An antibody Fv against a plasmid stabilisation system protein

A glutamate sits near the start of a helix, just past a short glycine-threonine loop, offering an antibody both a charge to pair with and a side chain to lean against. It belongs to our target, a plasmid stabilisation system protein from Bacteroidales.

Target: MLSIKWSNRAVKEKSDILRYWVKRNGTETYSEKIEAETDKAINLIVENRLIGEKVKNRDNVRRLTVMHDYAIYYTVIKNNLYILSFWDNRQDPERLEL

Starting Fv: VH: EVQLVESGGALVQPGRSLRLSCAASGFTFSTSSLHWVRQAPGKGLEWVSGISQRYGYIGYADSVKGRFTISRDNAKNSLYLQVNSLRAEDTALYYCVKIQRRGPFGSNDFARLEYWGQGTLVTVSS VL: DIVMTQFPLSLPVTPGEPASISCRSSQSLSYDGDTQFLDWYLQKPGQSPQLLIYLASNRASGVPDRFSGSGSGTDFTLKISRVEAEDVGVYYCMQSKKGYTFGQGTRLEIK

Co-folded model of the target and the binder:
């Protein structure tokens, strides 16, 4: 079984997105939905490490879309699944630094 | 089991202040999201304020902004609502409410006001 | 602000017969068309509100299967297939997409 490791960057990126939606909506409901869909996506990766698309010019890095607005960038090394970024797809992709 | 016990409601004159308390047990308080919902006598339910440690958020209904302050004390497992500049329309039973925690296997059944206390009555009368 | 409107406001019912309560929102209660941020509560006489249905159609723990919820977008319905005496009280819908807003309540009574 893979051990799931979140980078400090990915934790902060996801936290910022979740907090944005709670502040904007005045409720936790959409942020709870984002978290639930993220957990599902991670479970899919655990079941099939190659499910995400290869990231151009990044060896051993893949991305999987979450709710079409977000993406998980990840790598698997030994028995660890590393979450490298939780990315808002509406941002300029050239700003993504893996 | 989840328990929420409110206190601090009283009969007060307009313009005065009260501090409502909610003693909590049966769950991890420090990471929980907690809310105040009120019900005027013979009327419906109105959300008043919420605090989300998980998302770093404090919110207020427009009708109470600037007059009410929500806070929590993790050491005492207690939620508070400081209610200032009270008006007749603030007369209500004030409930402490906890949001249900998300299920362990990615369930989409979160974000609901599932656990309610018995309420504490605030009466504002001139 | 999202306005929630319930119909009817008063619902006298003969025991054993079905009951239906409607809730309409001024805006869609979904971001993605599939998750509906609409819950139903029952407040029995002298009690705190209790959750019946969450996310439009899911029964809360311990809620009998005679209660069901349906709907999407702006139109939602709570149905009780066979009303029992213990079902007396005020039913509230609540949206949680933007803020928390309750409907005005539907009082269900045995006639």
């Amino acid at each position: 079984m893979l051990s799931i490791k979140w980078s400090n960057r990915a934790v902060k990126e996801k936290s910022d997105i979740l907090r944005y939606w709670v502040k904007r909506n005045g409720t936790e409901t959409y942020s709870e939905k984002i978290e639930a869909e993220t957990d599902k996506a991670i479970n899919l990766i655990v079941e099939n490490r190659l499910i995400g698309e290869k990231v151009k010019n990044r060896d051993n890095v893949r991305r999987l879309t979450v709710m079409h607005d977000y993406a998980i960038y990840y790598t698997v090394i030994k028995n660890n699944l590393y979450i490298l970024s939780f990315w808002d797809n509406r941002q300029d992709p050239e700003r993504l630094e893996l | 089991e989840v328990q929420l016990v409110e206190s601090g409601g009283a009969l007060v004159q307009p313009g005065r202040s009260l501090r409502l308390s909610c003693a909590a047990s049966g769950f991890t308080f420090s990471t929980s999201s907690l809310h105040w919902v009120r019900q005027a006598p013979g009327k419906g339910l109105e959300w008043v304020s919420g605090i989300s440690q998980r998302y770093g958020y404090i919110g207020y209904a427009d009708s109470v902004k600037g007059r009410f302050t929500i806070s929590r004390d993790n050491a005492k497992n207690s939620l508070y609502l400081q209610v200032n500049s009270l008006r007749a329309e603030d007369t209500a039973l004030y409930y402490c409410v906890k949001i249900q925690r998300r299920g362990p296997f990615g369930s989409n059944d979160f974000a609901r006001l599932e656990y309610w206390g018995q309420g504490t009555l605030v009466t504002v009368s001139s | 602000d999202i306005v929630m409107t319930q119909f009817p406001l008063s619902l006298p019912v003969t025991p054993g017969e079905p009951a239906s309560i409607s809730c309409r929102s001024s805006q869609s209660l979904s971001y993605d068309g599939d998750t509906q941020f609409l819950d139903w509560y029952l407040q029995k006489p002298g009690q705190s509100p209790q959750l019946l249905i969450y996310l439009a159609s899911n029964r809360a723990s311990g809620v009998p299967d005679r209660f069901s919820g349906s709907g999407s977008g702006t139109d939602f319905t709570l149905k009780i297939s066979r009303v029992e005496a213990e079902d007396v009280g005020v039913y509230y819908c609540m949206q949680s997409k933007k803020g928390y807003t309750f409907g005005q309540g539907t009082r269900l009574e045995i006639k």

All structures and binding effects here come from computation, and none is measured. HC and LC mark heavy- and light-chain residues, numbered sequentially along each chain. Each mutant is built on and compared with the parent, the best design so far.

Q: HC S33 hydrogen-bonds to that glutamate, target E28, while LC K98 grazes target R24, N25 and T27. What does HC S33K + LC K98Y do?

A: It is predicted to weaken binding. The lysine forms salt bridges with target E28 and E32 and the tyrosine rests against N25, but HC Y55 loses its hydrogen bond to E32. The lysine may compete with its neighbour, though either mutation could be responsible.

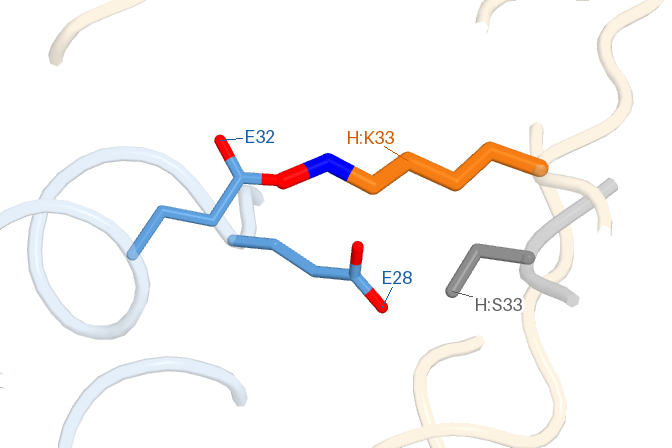
HC S33K beside target E28 and E32, with the old side chain gray, the new one orange and target residues blue. The close-ups each come from a single predicted structure, whose polar contacts are dashed; some don't hold up in repeat predictions, and the text doesn't count them.

Q: HC F110, in CDR-H3, lies against target E32. What about HC F110L?

A: Predicted binding is about the same, and the parent stays. The leucine meets target K33 instead, and LC F37 gains contact with target Y30. The aromatic ring seems dispensable.

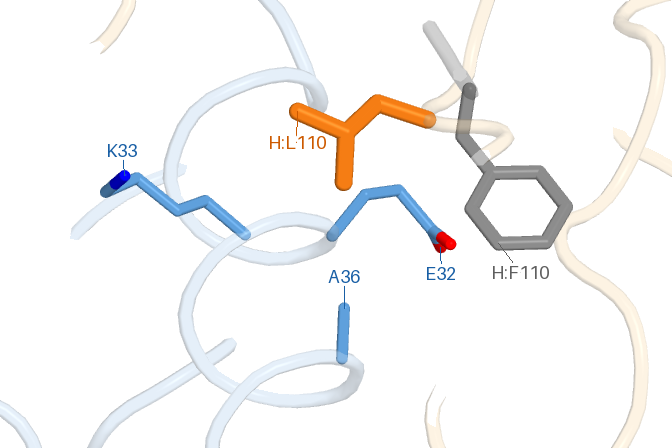
HC F110L with target E32, K33 and A36.

Q: HC R102 makes salt bridges with target E35 and D39. How does HC R102A fare?

A: It comes out level in the prediction and is not kept. Alanine only brushes target E32, while LC F37 again reaches Y30. Perhaps water competes well for these charges, leaving the bridges little net value.

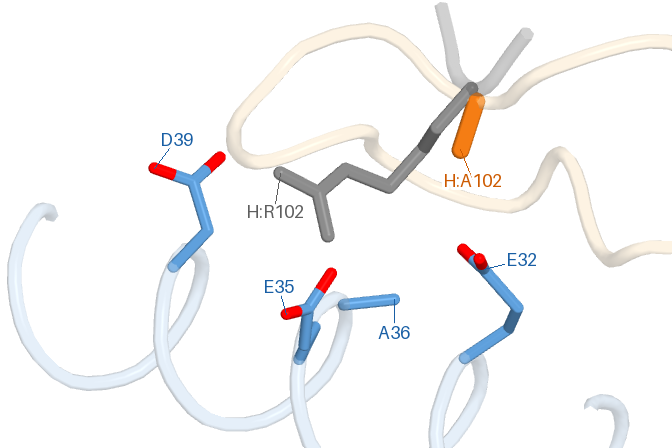
HC R102A with target E32, E35, A36 and D39.

Q: HC R54 pairs with target E32 and E35, and HC F110 touches E32. What happens with HC R54K + HC F110L?

A: This mutant is predicted to bind more tightly and becomes the parent. Lysine keeps the E35 bridge, leucine has no stable contact, and LC F37 meets target Y30. HC F110L alone changed little, which suggests the lysine or the combination matters, but the contacts do not show why.

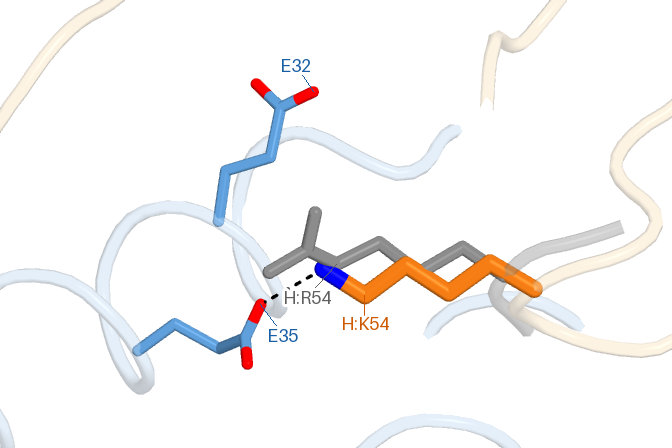
HC R54K with target E32 and E35.

Q: LC Y31 hydrogen-bonds to target N25 and lies against Y30. What follows from LC Y31V?

A: The mutation is predicted to improve binding and is carried forward. Valine gives up the hydrogen bond but keeps the Y30 contact, and LC D32 now settles against target K33. A compact hydrophobic side chain may let CDR-L1 sit more snugly.

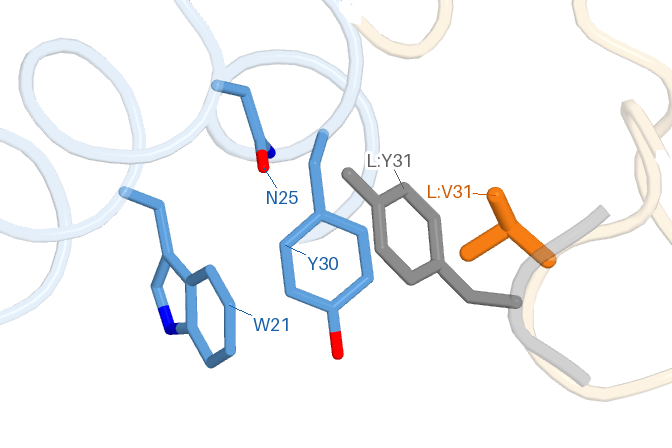
LC Y31V with target W21, N25 and Y30.

Q: HC S33 still hydrogen-bonds to target E28. What does HC S33N do?

A: Predicted binding hardly moves, so serine stays. Asparagine touches E28 and bonds to target E32, while LC Y100 gains a hydrogen bond to E28 and HC S52 loses one. This looks like an even exchange.

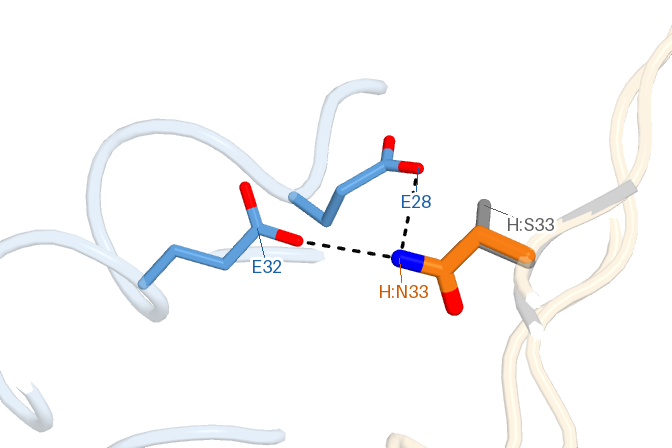
HC S33N with target E28 and E32.

Q: HC G56 grazes target R19, HC Y57 covers V22 and G26 and bonds to the G26 backbone, and LC Y100 touches T27. What of HC G56D + HC Y57P + LC Y100I?

A: It falls far behind in the prediction and is dropped. The complex cannot be placed reliably, so its contacts are unknown. Removing a glycine and adding a proline could distort CDR-H2, but the mutations cannot be separated.

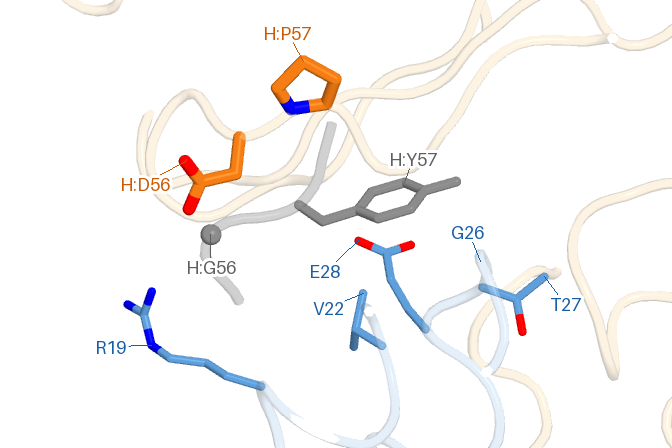
HC Y57P and HC G56D, laid onto the parent's pose, with target R19, V22, G26, T27 and E28.

Q: HC Q53 just reaches target R19, and HC R102 pairs with D39. How does HC Q53W + HC R102V compare?

A: It is predicted to impair binding. Neither new side chain holds a contact; HC A111 gains one with target E32 as HC R101 loses its own. Since alanine at HC 102 was tolerated earlier, the bulky tryptophan or the branching of valine is a likelier cause than the lost charge.

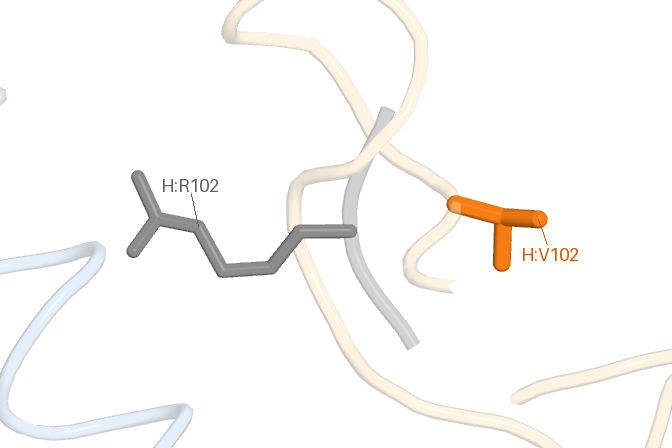
HC R102V, with the parent laid onto the new pose and no target residue near enough to draw.

Q: LC K97 lightly touches target N25, T27 and T29, and LC Y100 rests on T27. What does LC K97Y + LC Y100L do?

A: This mutant is predicted to bind far more weakly. The new tyrosine's backbone bonds to N25, but leucine scarcely reaches T27. LC S96 loses its backbone bond to T27, and LC D32 and D34 let go of target K33, suggesting that both light-chain loops are disturbed.

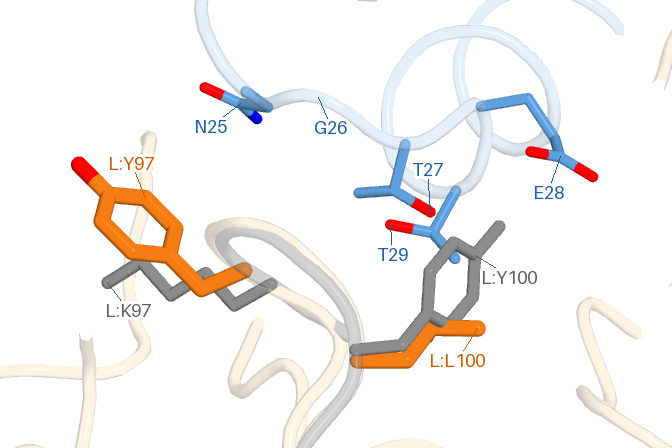
LC K97Y and LC Y100L with target N25, G26, T27, E28 and T29.

Q: HC Y55 spreads across target L18, V22, E28, S31 and E32. What about HC Y55M?

A: It comes out behind in the prediction. Methionine keeps L18, S31 and E32 but misses V22 and E28, and small gains elsewhere do not compensate. A broad ring probably covers this patch between helices better than a flexible chain.

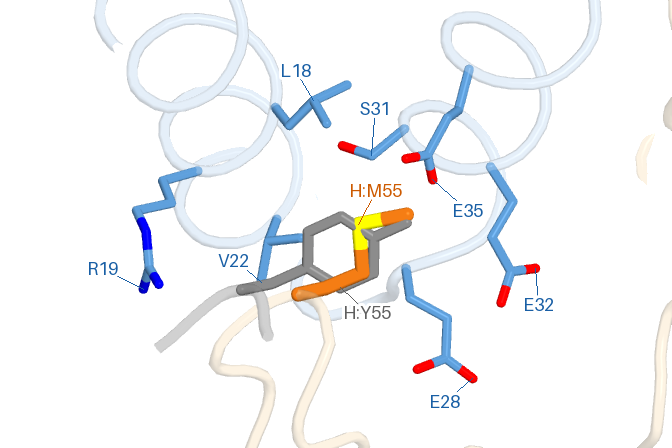
HC Y55M with target L18, R19, V22, E28, S31, E32 and E35.

Q: HC L110 now skims target A36, while LC Y100 lies on T27. What happens with HC L110I + LC Y100F?

A: The pair is predicted to weaken binding. Isoleucine touches target T29, E32 and K33, and phenylalanine retains T27, so the contacts do not explain the loss. The missing hydroxyl or the altered branching could be involved.

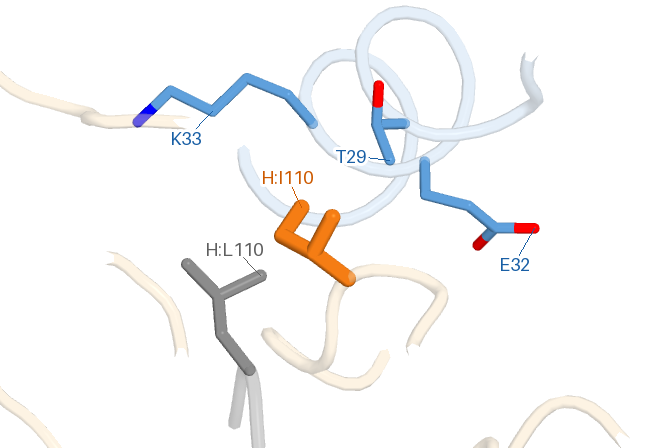
HC L110I with target T29, E32 and K33, the parent laid onto the new pose.

Q: HC S33 bonds to target E28, and LC D32 touches K33 while lying near the like-charged D69. How does HC S33N + LC D32N fare?

A: Predicted binding is essentially unchanged, and the parent stands. HC N33 leans on E28. LC N32 sheds the charge, keeps K33, reaches target M67 and hydrogen-bonds to H68, all without evident net benefit.

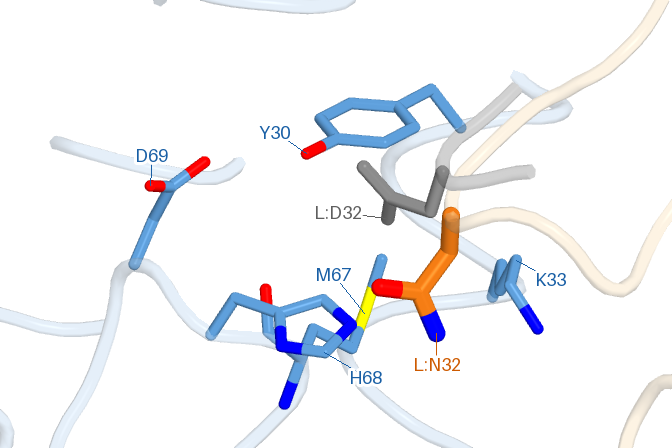
LC D32N with target Y30, K33, M67, H68 and D69.

Q: HC S52 hydrogen-bonds to target E28, and LC Y100 touches T27. What does HC S52I + LC Y100H do?

A: It is predicted to strengthen binding, giving a new parent. Isoleucine fits against T27 and E28, histidine keeps T27, and HC Y55 gains a backbone hydrogen bond with target R19. Closer packing may outweigh the lost bonds to E28 from HC 52 and 33 and the lost bridge from HC R101 to target E32, though the credit cannot be divided.

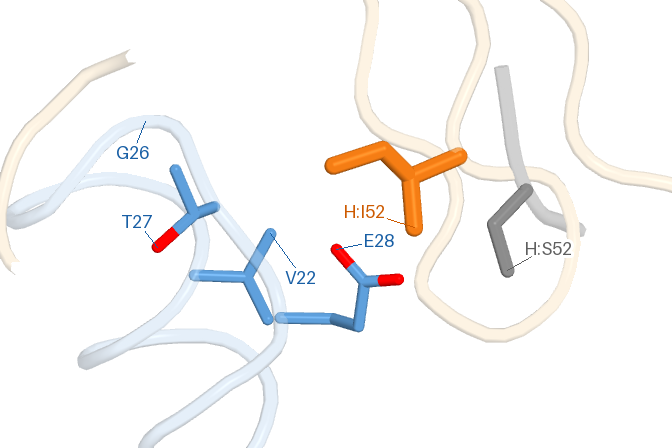
HC S52I with target V22, G26, T27 and E28.

Q: HC I99 has no lasting contact, LC D32 touches target K33 and M67, and the LC S96 backbone bonds to T27 and T29. What of HC I99K + LC D32N + LC S96D?

A: It comes out ahead in the prediction and becomes the parent. Lysine forms a salt bridge with target E28 and a hydrogen bond to T27. Aspartate also bonds to T27 and lies against T29, keeping that backbone bond, while asparagine retains K33 and M67. HC S33 regains E28, and HC K54 and Y55 release E32. The richer polar network around T27 and E28 plausibly explains the gain, but no mutation is isolated.

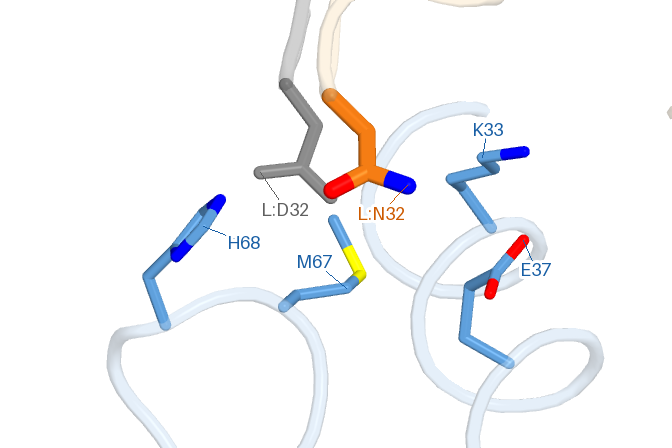
LC D32N with target K33, E37, M67 and H68.

Q: LC K98 brushes target N25 and T27. What follows from LC K98N?

A: The prediction shows little difference, so lysine stays. Asparagine makes the same faint contacts, suggesting that charge matters little here.

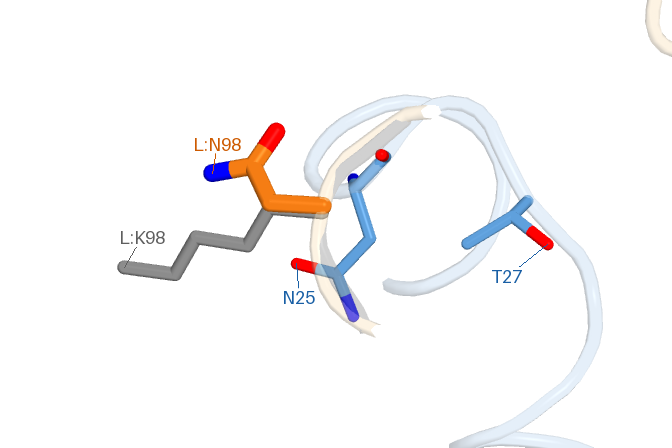
LC K98N with target N25 and T27.

Q: HC A111 nestles against target E28 and bonds through its backbone to E32, while LC D96 holds T27 and T29. How does HC A111Y + LC D96S compare?

A: It is predicted to impair binding severely. Tyrosine loses both alanine contacts and only grazes T29; serine bonds to T29 but not T27. Earlier parents accommodated that serine, so crowding by the tyrosine is a reasonable, unproven suspect.

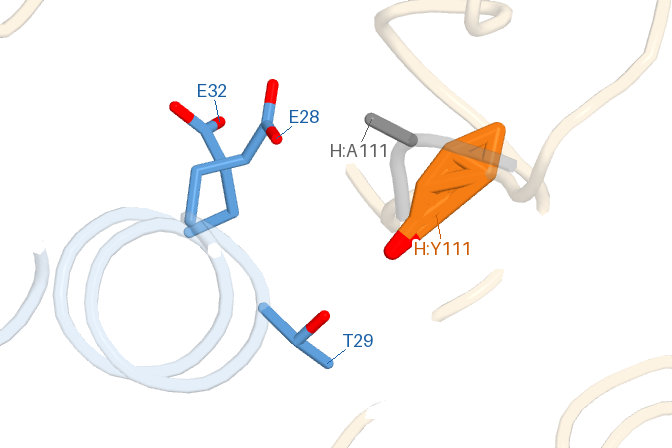
HC A111Y with target E28, T29 and E32.

Q: LC T35 hydrogen-bonds to target K33, and LC D96 engages T27 and T29. What does LC T35Y + LC D96Q do?

A: This mutant is predicted to bind more weakly. Glutamine preserves the aspartate's contacts, but tyrosine merely leans on K33, and LC N32 loses target K33 and M67. Despite new CDR-H3 contacts, a loosened CDR-L1 or the lost charge at LC 96 may tip the balance.

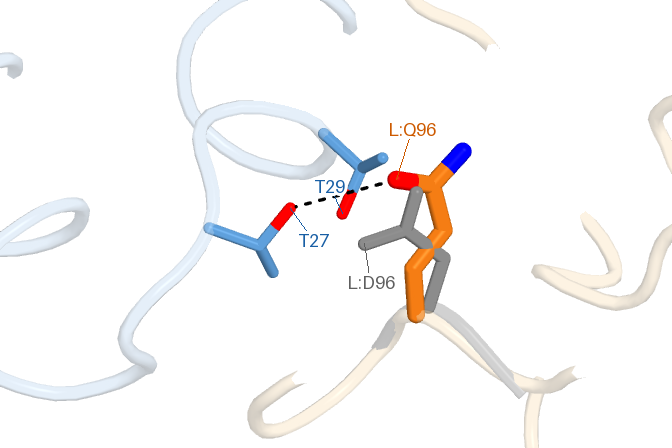
LC D96Q with target T27 and T29.

The best design, far ahead of the start in the prediction and with a confidently modelled interface, carries HC S52I + R54K + I99K + F110L and LC Y31V + D32N + S96D + Y100H.

Final Fv: VH: EVQLVESGGALVQPGRSLRLSCAASGFTFSTSSLHWVRQAPGKGLEWVSGIIQKYGYIGYADSVKGRFTISRDNAKNSLYLQVNSLRAEDTALYYCVKKQRRGPFGSNDLARLEYWGQGTLVTVSS VL: DIVMTQFPLSLPVTPGEPASISCRSSQSLSVNGDTQFLDWYLQKPGQSPQLLIYLASNRASGVPDRFSGSGSGTDFTLKISRVEAEDVGVYYCMQDKKGHTFGQGTRLEIK

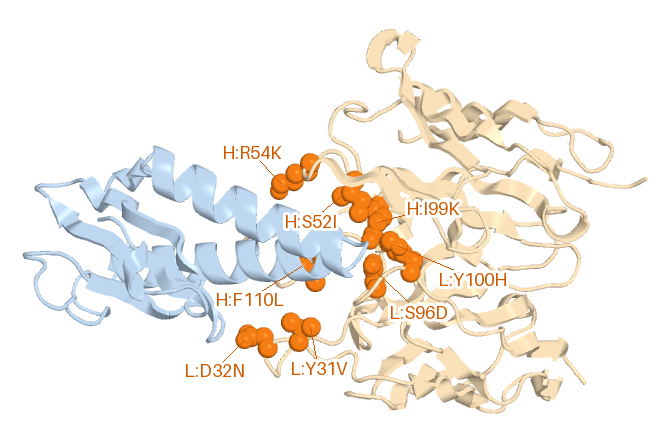
The final complex, with the target pale blue, the binder pale orange and side chains that differ from the start as orange spheres.

What does this target want? The predictions favor surrounding its T27, E28 and T29 with close, largely polar partners: lysine at HC 99, serine at HC 33, aspartate at LC 96 and histidine at LC 100, with hydrophobic isoleucine at HC 52 and small alanine at HC 111. Tyrosines at HC 55 and 57 cover the patch around target V22, and lysine at HC 54 meets E35. Target Y30 suits a compact valine at LC 31, and K33 suits the short polar residues LC N32, D34 and T35.

The predictions lean against bulk at HC 111 or LC 35, disrupting HC G56 and Y57, methionine at HC 55, and purely hydrophobic residues at LC 100, although most of these appear only in combinations. They also give no automatic reward for salt bridges, which are added at HC 33 in a mutant that falls behind and removed at HC 102 at little cost.